Editing a nanobody against a bacterial mRNA interferase

The starting design is a nanobody (VHH) that sits against a bacterial mRNA interferase mainly through CDR2, with some help from CDR1 and CDR3. All structures and binding effects here are predicted from modelled interfaces, not measured.

Target: MTVGKPFRGVVVEVGFDPVVGHEQGKSRPCIVVQNDIGNRFSSTTIVVPLTDASHIKKPFPVYVLIRKGDGGLKKDSYALCDQVRVVDQQRFRGVYGTLAPANMSAVDQALRVSLGL

Starting nanobody: DVQLQESGGGLVQAGGSLRLSCAASGSIDDFLELGWWRQAPGKEREFVARILFAIIIKLADSVKGRFTISIDSAENTLALQMNRLKPEDTAVYYCFAKDNGDYWGQGTQVTVSS

Predicted structure:
């Protein structure tokens, strides 16, 4: 396999709740932000969740607006760059696509602000 | 303009096995997601199995333990091994691939008689 790991900038559907019987746990789109060395050699990765922009009345400066279509997203979304989270790769439920470089650069900058770097 | 071509469908008695294959015009290793979906008459297309990043396998609950999804890099094909088939598995099976866009095969009919 020449391609076999999530990579930085990919948008994935991630499940966060335990699965019970035939029920699927809640899931949401997330951006993979872990570096690709970590993505290659770990069973976990680091993600930033995305939320429907219509649910955000007053976005914080570290929320990055990603328009519908970019990264395969079905609706305008905010990347919540202050809610960085580790997840096991087995929690991936699907793939949306790859974020455009300009939007990934905006996420990079928002992450630096969020983390005090 | 990725082209996907399914093969291996047909008529089989309940309890039997079939192996579906999907040939891709581009390298199958380059897709973010590969999978199988199915559609029975009068129903919506439903998820059967997928592979994310060539390593993360997800199966629908209804087929776990009976179906196996795999990639054959040497043959450049996606496969679905279907064992202990049931009449409820009767459907048109579609190969699916995703990179920047979504790509679907034309489908192959699987019919399971009781």

Numbering runs sequentially along each chain, with no antibody scheme applied. In CDR2, Leu52 lies along the target's Phe92 to Val95, a stretch running from a loop into a strand. The binder's Phe53 nestles among target Lys5, Pro6, Val10, Val12, Phe92 and Val95. Beside it, Ile55 touches the target's Gly4 and Lys5, and Ile56 its Gln89 and Phe92. Binder Arg50 and Lys58 hydrogen bond to the target backbone at Arg93 and Gln90, respectively. Leu32 in CDR1 rests on target Phe7 and Val95, and Lys98 in CDR3 on target Val95 and Tyr96.

Each step edits the best design so far, which I call the reference.

The first step combines F53Y and K58S. With both applied, predicted binding is greatly reduced. The variant has no reliable pose, so its contacts can't be read. Tyrosine brings a hydroxyl into a mostly hydrophobic site, and serine probably can't reach the target's Gln90 backbone as lysine does. Either could be responsible.

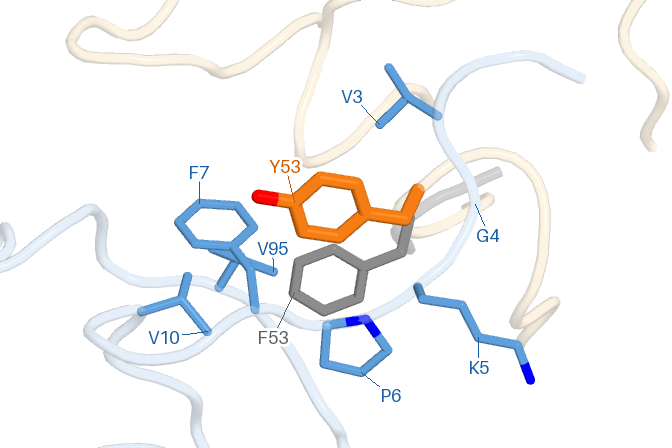
F53Y laid onto the earlier design's pose near target Pro6, Phe7, Val10 and Val95, with the old side chain gray, the new one orange and target residues blue. Dashes in these pictures mark polar contacts in a single prediction; a bond that most other predictions lack is treated as absent in the text.

After K58N alone, the predicted affinity is higher, and this becomes the reference. Lys58 bonds to the target's Gln90 backbone but holds a positive charge near target Arg93. Asn58 is neutral and bonds to the Phe92 backbone instead, so it plausibly relieves repulsion while keeping a polar anchor. Elsewhere, binder Glu33 gains a hydrogen bond to the target's Val95 backbone and Arg50 settles against Arg93, though Leu52 loses touch with Val95.

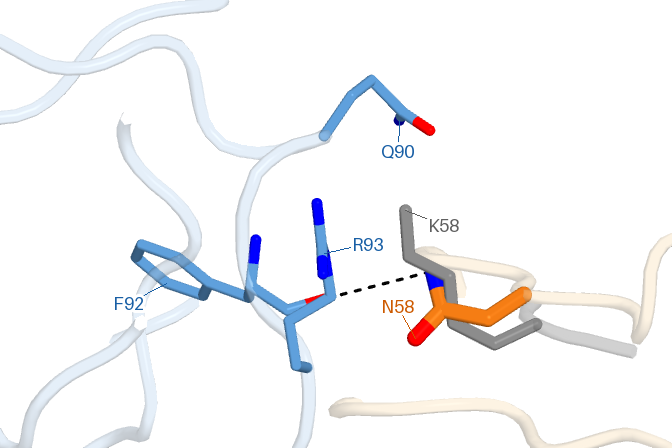
K58N with target Gln90, Phe92 and Arg93.

Given F53L, the variant is expected to fall far short of the reference. The binder's Phe53 ring ties the target's N-terminal loop to Val10, Val12, Phe92 and Val95, and with leucine no dependable pose emerges. Hydrophobicity alone seems insufficient here: the site probably needs the size and flat face of the ring.

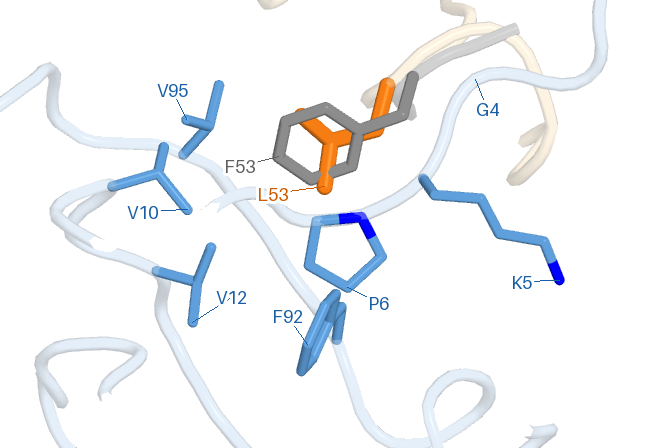
F53L with target Pro6, Val10, Val12, Phe92 and Val95.

With L32R in CDR1, modelled binding comes out much weaker than for the reference. Arginine keeps leucine's contacts with target Phe7 and Val95 and even adds a hydrogen bond to Thr98, while binder Ile55 slips off target Gly4. The contacts don't explain so large a drop, though placing a charge against a hydrophobic patch may cost more than the bond returns.

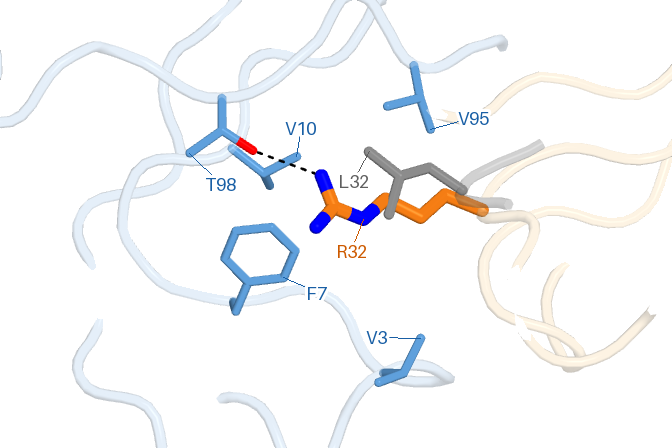
L32R with target Phe7, Val95 and Thr98.

Against the target, the L52S variant is predicted to perform far worse than the reference. Leu52 covers target Phe92, Arg93 and Gly94 in the middle of the interface, and the serine version can't be placed with confidence. A small polar side chain would likely leave that surface uncovered.

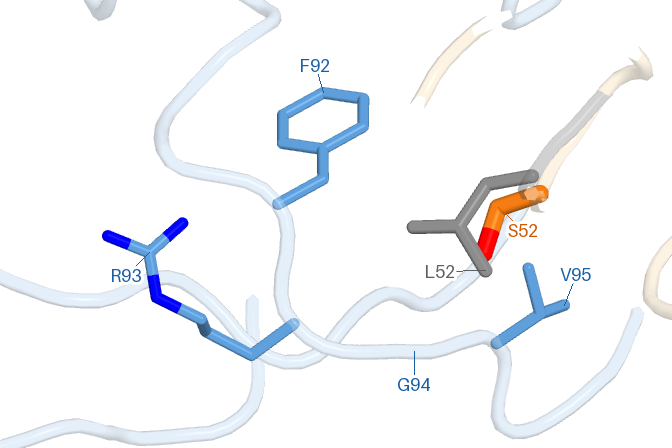
L52S with target Phe92, Arg93, Gly94 and Val95.

With L52F applied, binding is presumably much reduced. Again there is no trustworthy pose to replace leucine's fit along target Phe92 to Gly94. Phenylalanine is hydrophobic but larger and more rigid, so together with the serine result this suggests a space that suits a medium-sized aliphatic side chain.

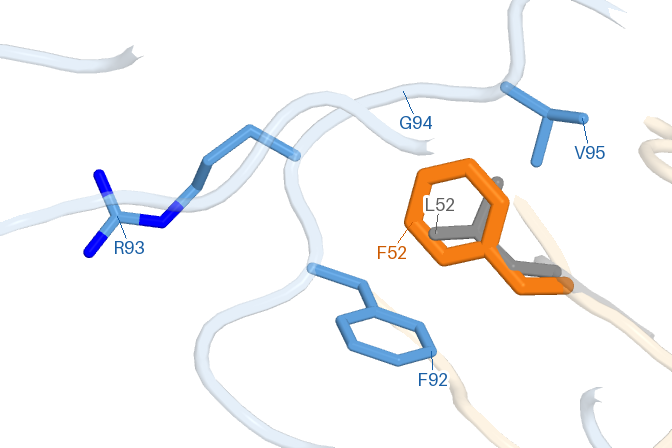
L52F with target Phe92, Arg93, Gly94 and Val95.

After K98I in CDR3, the computed affinity is far lower. Lysine's long side chain lies against target Val95 and Tyr96, whereas the shorter, branched isoleucine reaches only Val95. Binder Ile56 also loses target Gln90 and Phe92. New interactions do appear, from binder Asn100 to the target's Thr98 backbone and a salt bridge from binder Asp102 to target Lys74. My reading is that the nanobody shifts toward its CDR3 side at the expense of more valuable packing.

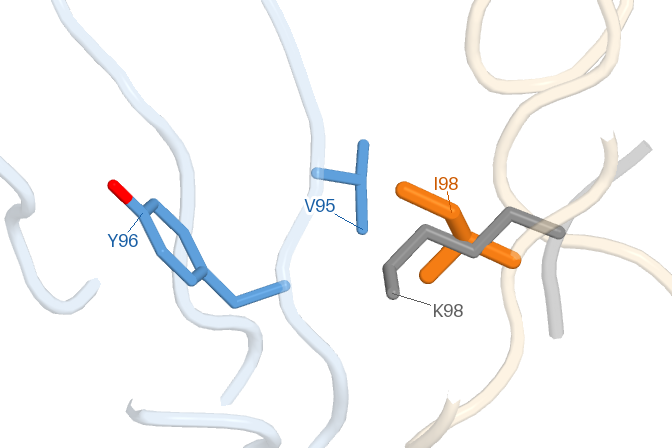
K98I with target Val95 and Tyr96.

Given R50K in CDR2, the variant is expected to surpass the reference, and it takes over that role. Lysine keeps arginine's hydrogen bond to the target's Arg93 backbone but no longer leans on that residue, which binder Asn58 now does. A slimmer group may fit more comfortably beside the target's arginine, although the contact changes are too small to settle the reason.

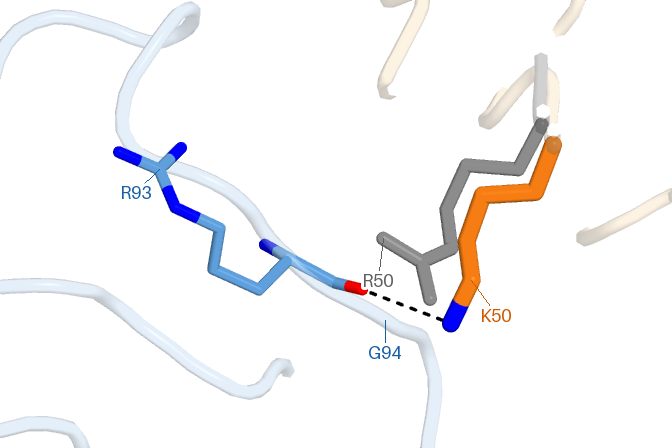
R50K with target Arg93 and Gly94.

With L52F and I56L together, predicted binding comes out much weaker than for the reference. In the reference, Leu52 covers target Phe92 to Gly94 and Ile56 meets Gln89, Gln90 and Phe92, but the variant yields no convincing pose. L52F has already done this alone, so the step says little about I56L.

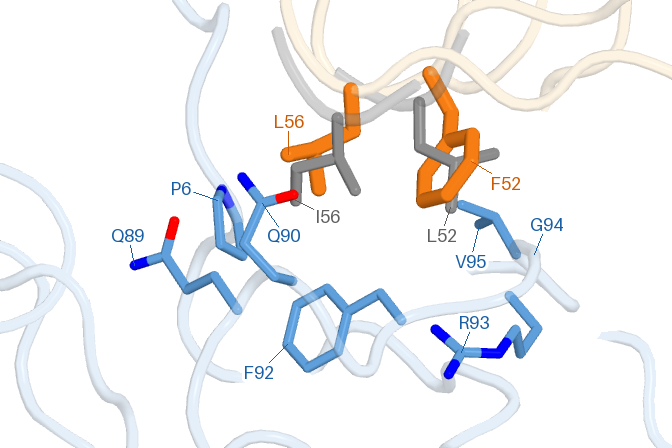
L52F and I56L with target Gln89, Gln90 and Phe92 through Val95.

The variant carrying L32P and E33Y in CDR1 is predicted to perform far worse than the reference. Pro32 keeps target Val95 but loses Phe7. Tyr33 lies on target Gly94 and Val95, giving up glutamate's hydrogen bond to the Val95 backbone. Binder Asn58 also lets go of target Phe92 and Arg93, while Asn100 finds the Thr98 backbone. Proline may distort the loop as well, but the two edits can't be separated.

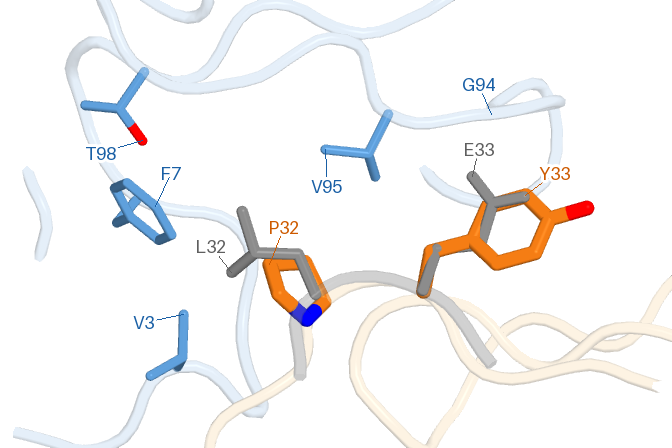
L32P and E33Y with target Phe7, Gly94 and Val95.

With K50W and K98F applied, binding is presumably reduced by a wide margin. No credible pose remains to compare with Lys50's bond to the target's Arg93 backbone or Lys98's contact with Val95 and Tyr96. Both edits swap a flexible, charged side chain for a bulky aromatic one, and either might disrupt the fit.

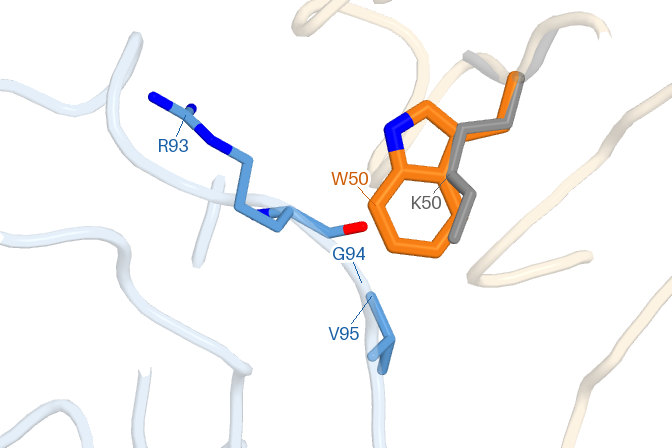
K50W laid onto the earlier design's pose, with target Arg93, Gly94 and Val95.

After L32A and N58K, the predicted affinity is lower. Alanine still touches target Val95 but is too short for Phe7. Lys58 returns to the target's Gln90 backbone, abandoning asparagine's hold on Phe92 and Arg93, and binder Asn100 again bonds to the Thr98 backbone. Since N58K undoes an earlier gain, I can't say how much alanine adds to the loss.

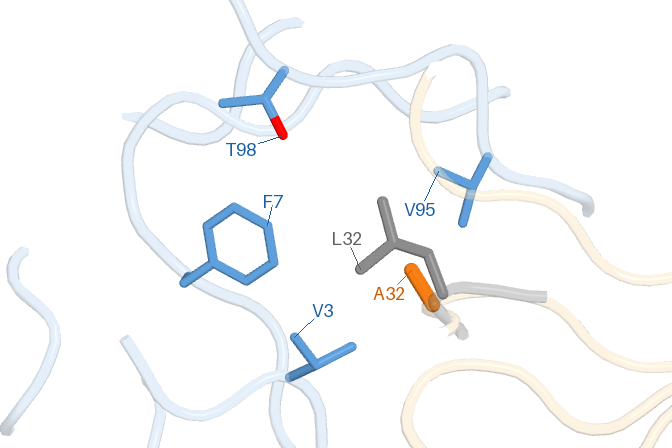
L32A with target Phe7, Val95 and Thr98.

Given D29I and I55K, the variant is expected to surpass the reference, and both edits are carried forward. Position 29 in CDR1 has no lasting contact with the target as either residue. In CDR2, Ile55 touches target Lys5, whereas Lys55 lies against Gly4 and hydrogen bonds to Gln89. A long chain with a polar tip suits that combination, but an indirect effect of D29I is also possible, so the credit belongs to the pair.

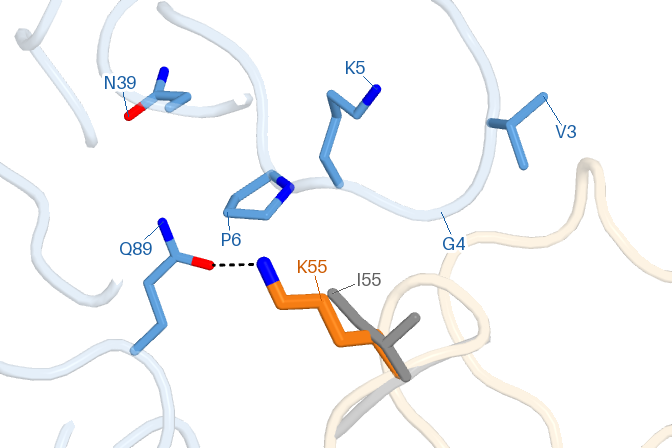
I55K with target Gly4, Lys5 and Gln89.

With I56L alone, modelled binding comes out weaker than for the reference. Leucine keeps target Gln89 and Phe92 but loses Gln90. The two side chains are isomers, so the likely difference is shape: isoleucine branches nearer the backbone and appears to fit better against this short target helix.

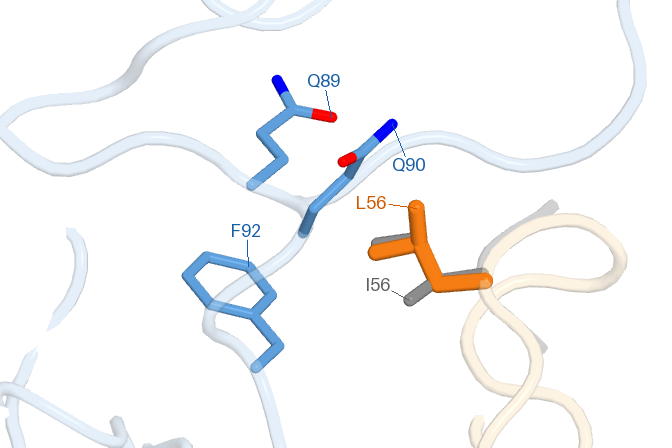
I56L with target Gln89, Gln90 and Phe92.

Against the target, the N58S variant is predicted to perform worse than the reference. Asparagine bonds to the target's Phe92 backbone and rests on Arg93, while serine makes no persistent contact. Being neutral is apparently not enough at this position, since the side chain also has to reach the target.

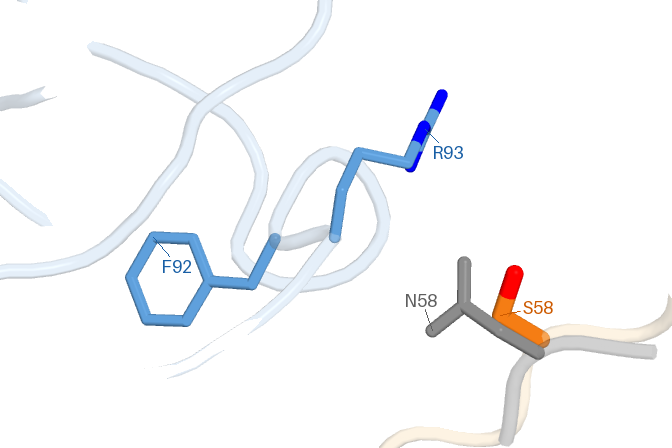
N58S with target Phe92 and Arg93.

With only F53Y applied, binding is presumably far weaker. Tyr53 touches just Pro6 and Phe7 of the target, losing phenylalanine's contacts with Lys5, Val10, Val12, Phe92 and Val95, and binder Leu32 comes off Phe7. The site seems unable to accommodate the hydroxyl, which would keep the ring from seating. That could also account for the first step's result.

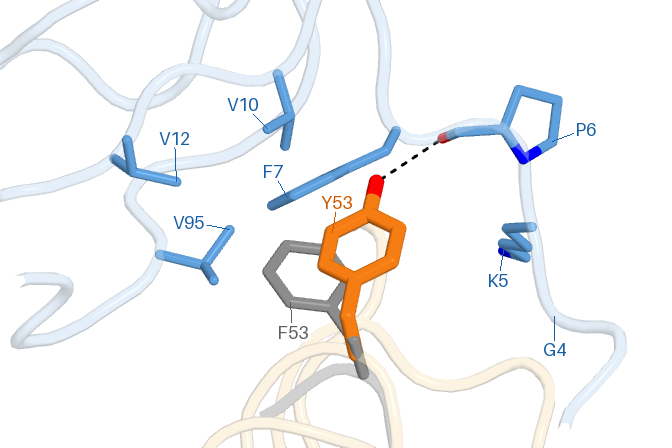
F53Y with target Pro6, Phe7, Val10, Val12 and Val95.

After L52I, the predicted affinity is about the same, and the reference keeps leucine. Leu52 now spans target Phe92 to Val95, and isoleucine holds all of that except Val95. This fits the idea that the position needs an aliphatic side chain of this size, with some freedom in branching.

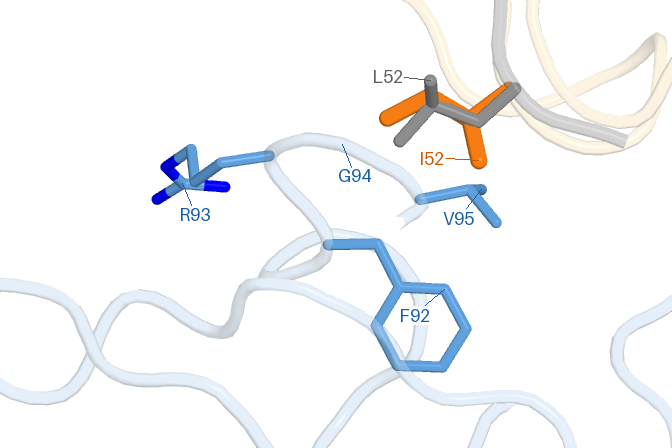
L52I with target Phe92, Arg93, Gly94 and Val95.

Given A54S in CDR2, the variant is expected to roughly equal the reference, so alanine stays. Both residues merely graze target Gly4, and the added hydroxyl seems to have little to gain or disturb there.

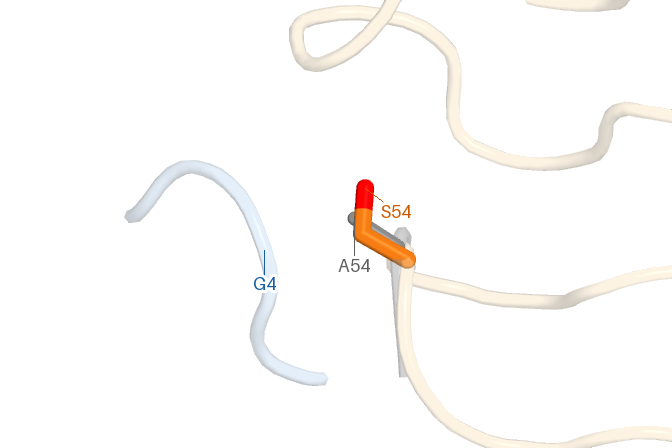
A54S with target Gly4.

The best design overall carries D29I, R50K, I55K and K58N. It is predicted to bind far better than the starting nanobody, and its modelled interface is a confident one.

Final nanobody: DVQLQESGGGLVQAGGSLRLSCAASGSIIDFLELGWWRQAPGKEREFVAKILFAKIINLADSVKGRFTISIDSAENTLALQMNRLKPEDTAVYYCFAKDNGDYWGQGTQVTVSS

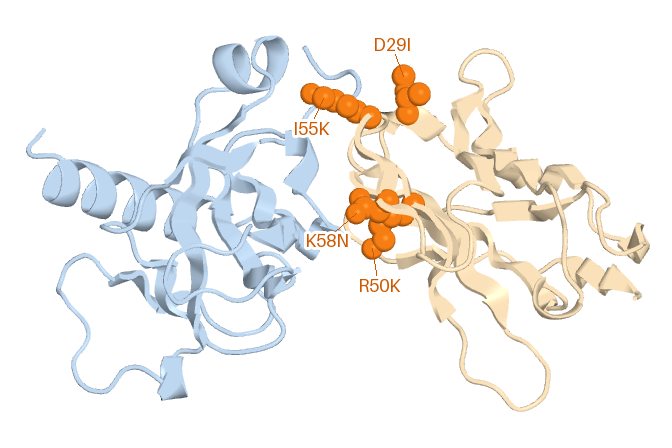
The final complex, with the target pale blue, the binder pale orange and the side chains that differ from the start as orange spheres.

For this target, the predictions favor a closely fitted hydrophobic core. Binder position 53 wants phenylalanine in the site formed by target Pro6, Val10, Val12, Phe92 and Val95. Position 52 wants leucine or isoleucine along the target's Phe92 to Gly94, and position 56 prefers isoleucine against Gln89, Gln90 and Phe92. Leucine at 32 covers target Phe7 and Val95, and lysine at 98 has the length to reach Tyr96.

Around that core, they favor polar side chains that meet the target's backbone: Lys50 to Arg93, Asn58 to Phe92 and Glu33 to Val95, though Glu33 is never edited alone. Binder Lys55 adds a bond to target Gln89, with support only in combination with Ile29.

They argue against tyrosine or leucine at binder position 53, serine or phenylalanine at 52, arginine at 32 and isoleucine at 98. At 58, avoid both a positive charge near target Arg93 and a side chain too short to reach. New polar contacts toward target Thr98 or Lys74 show up only in variants predicted to bind worse, so they look like poor substitutes for the core packing.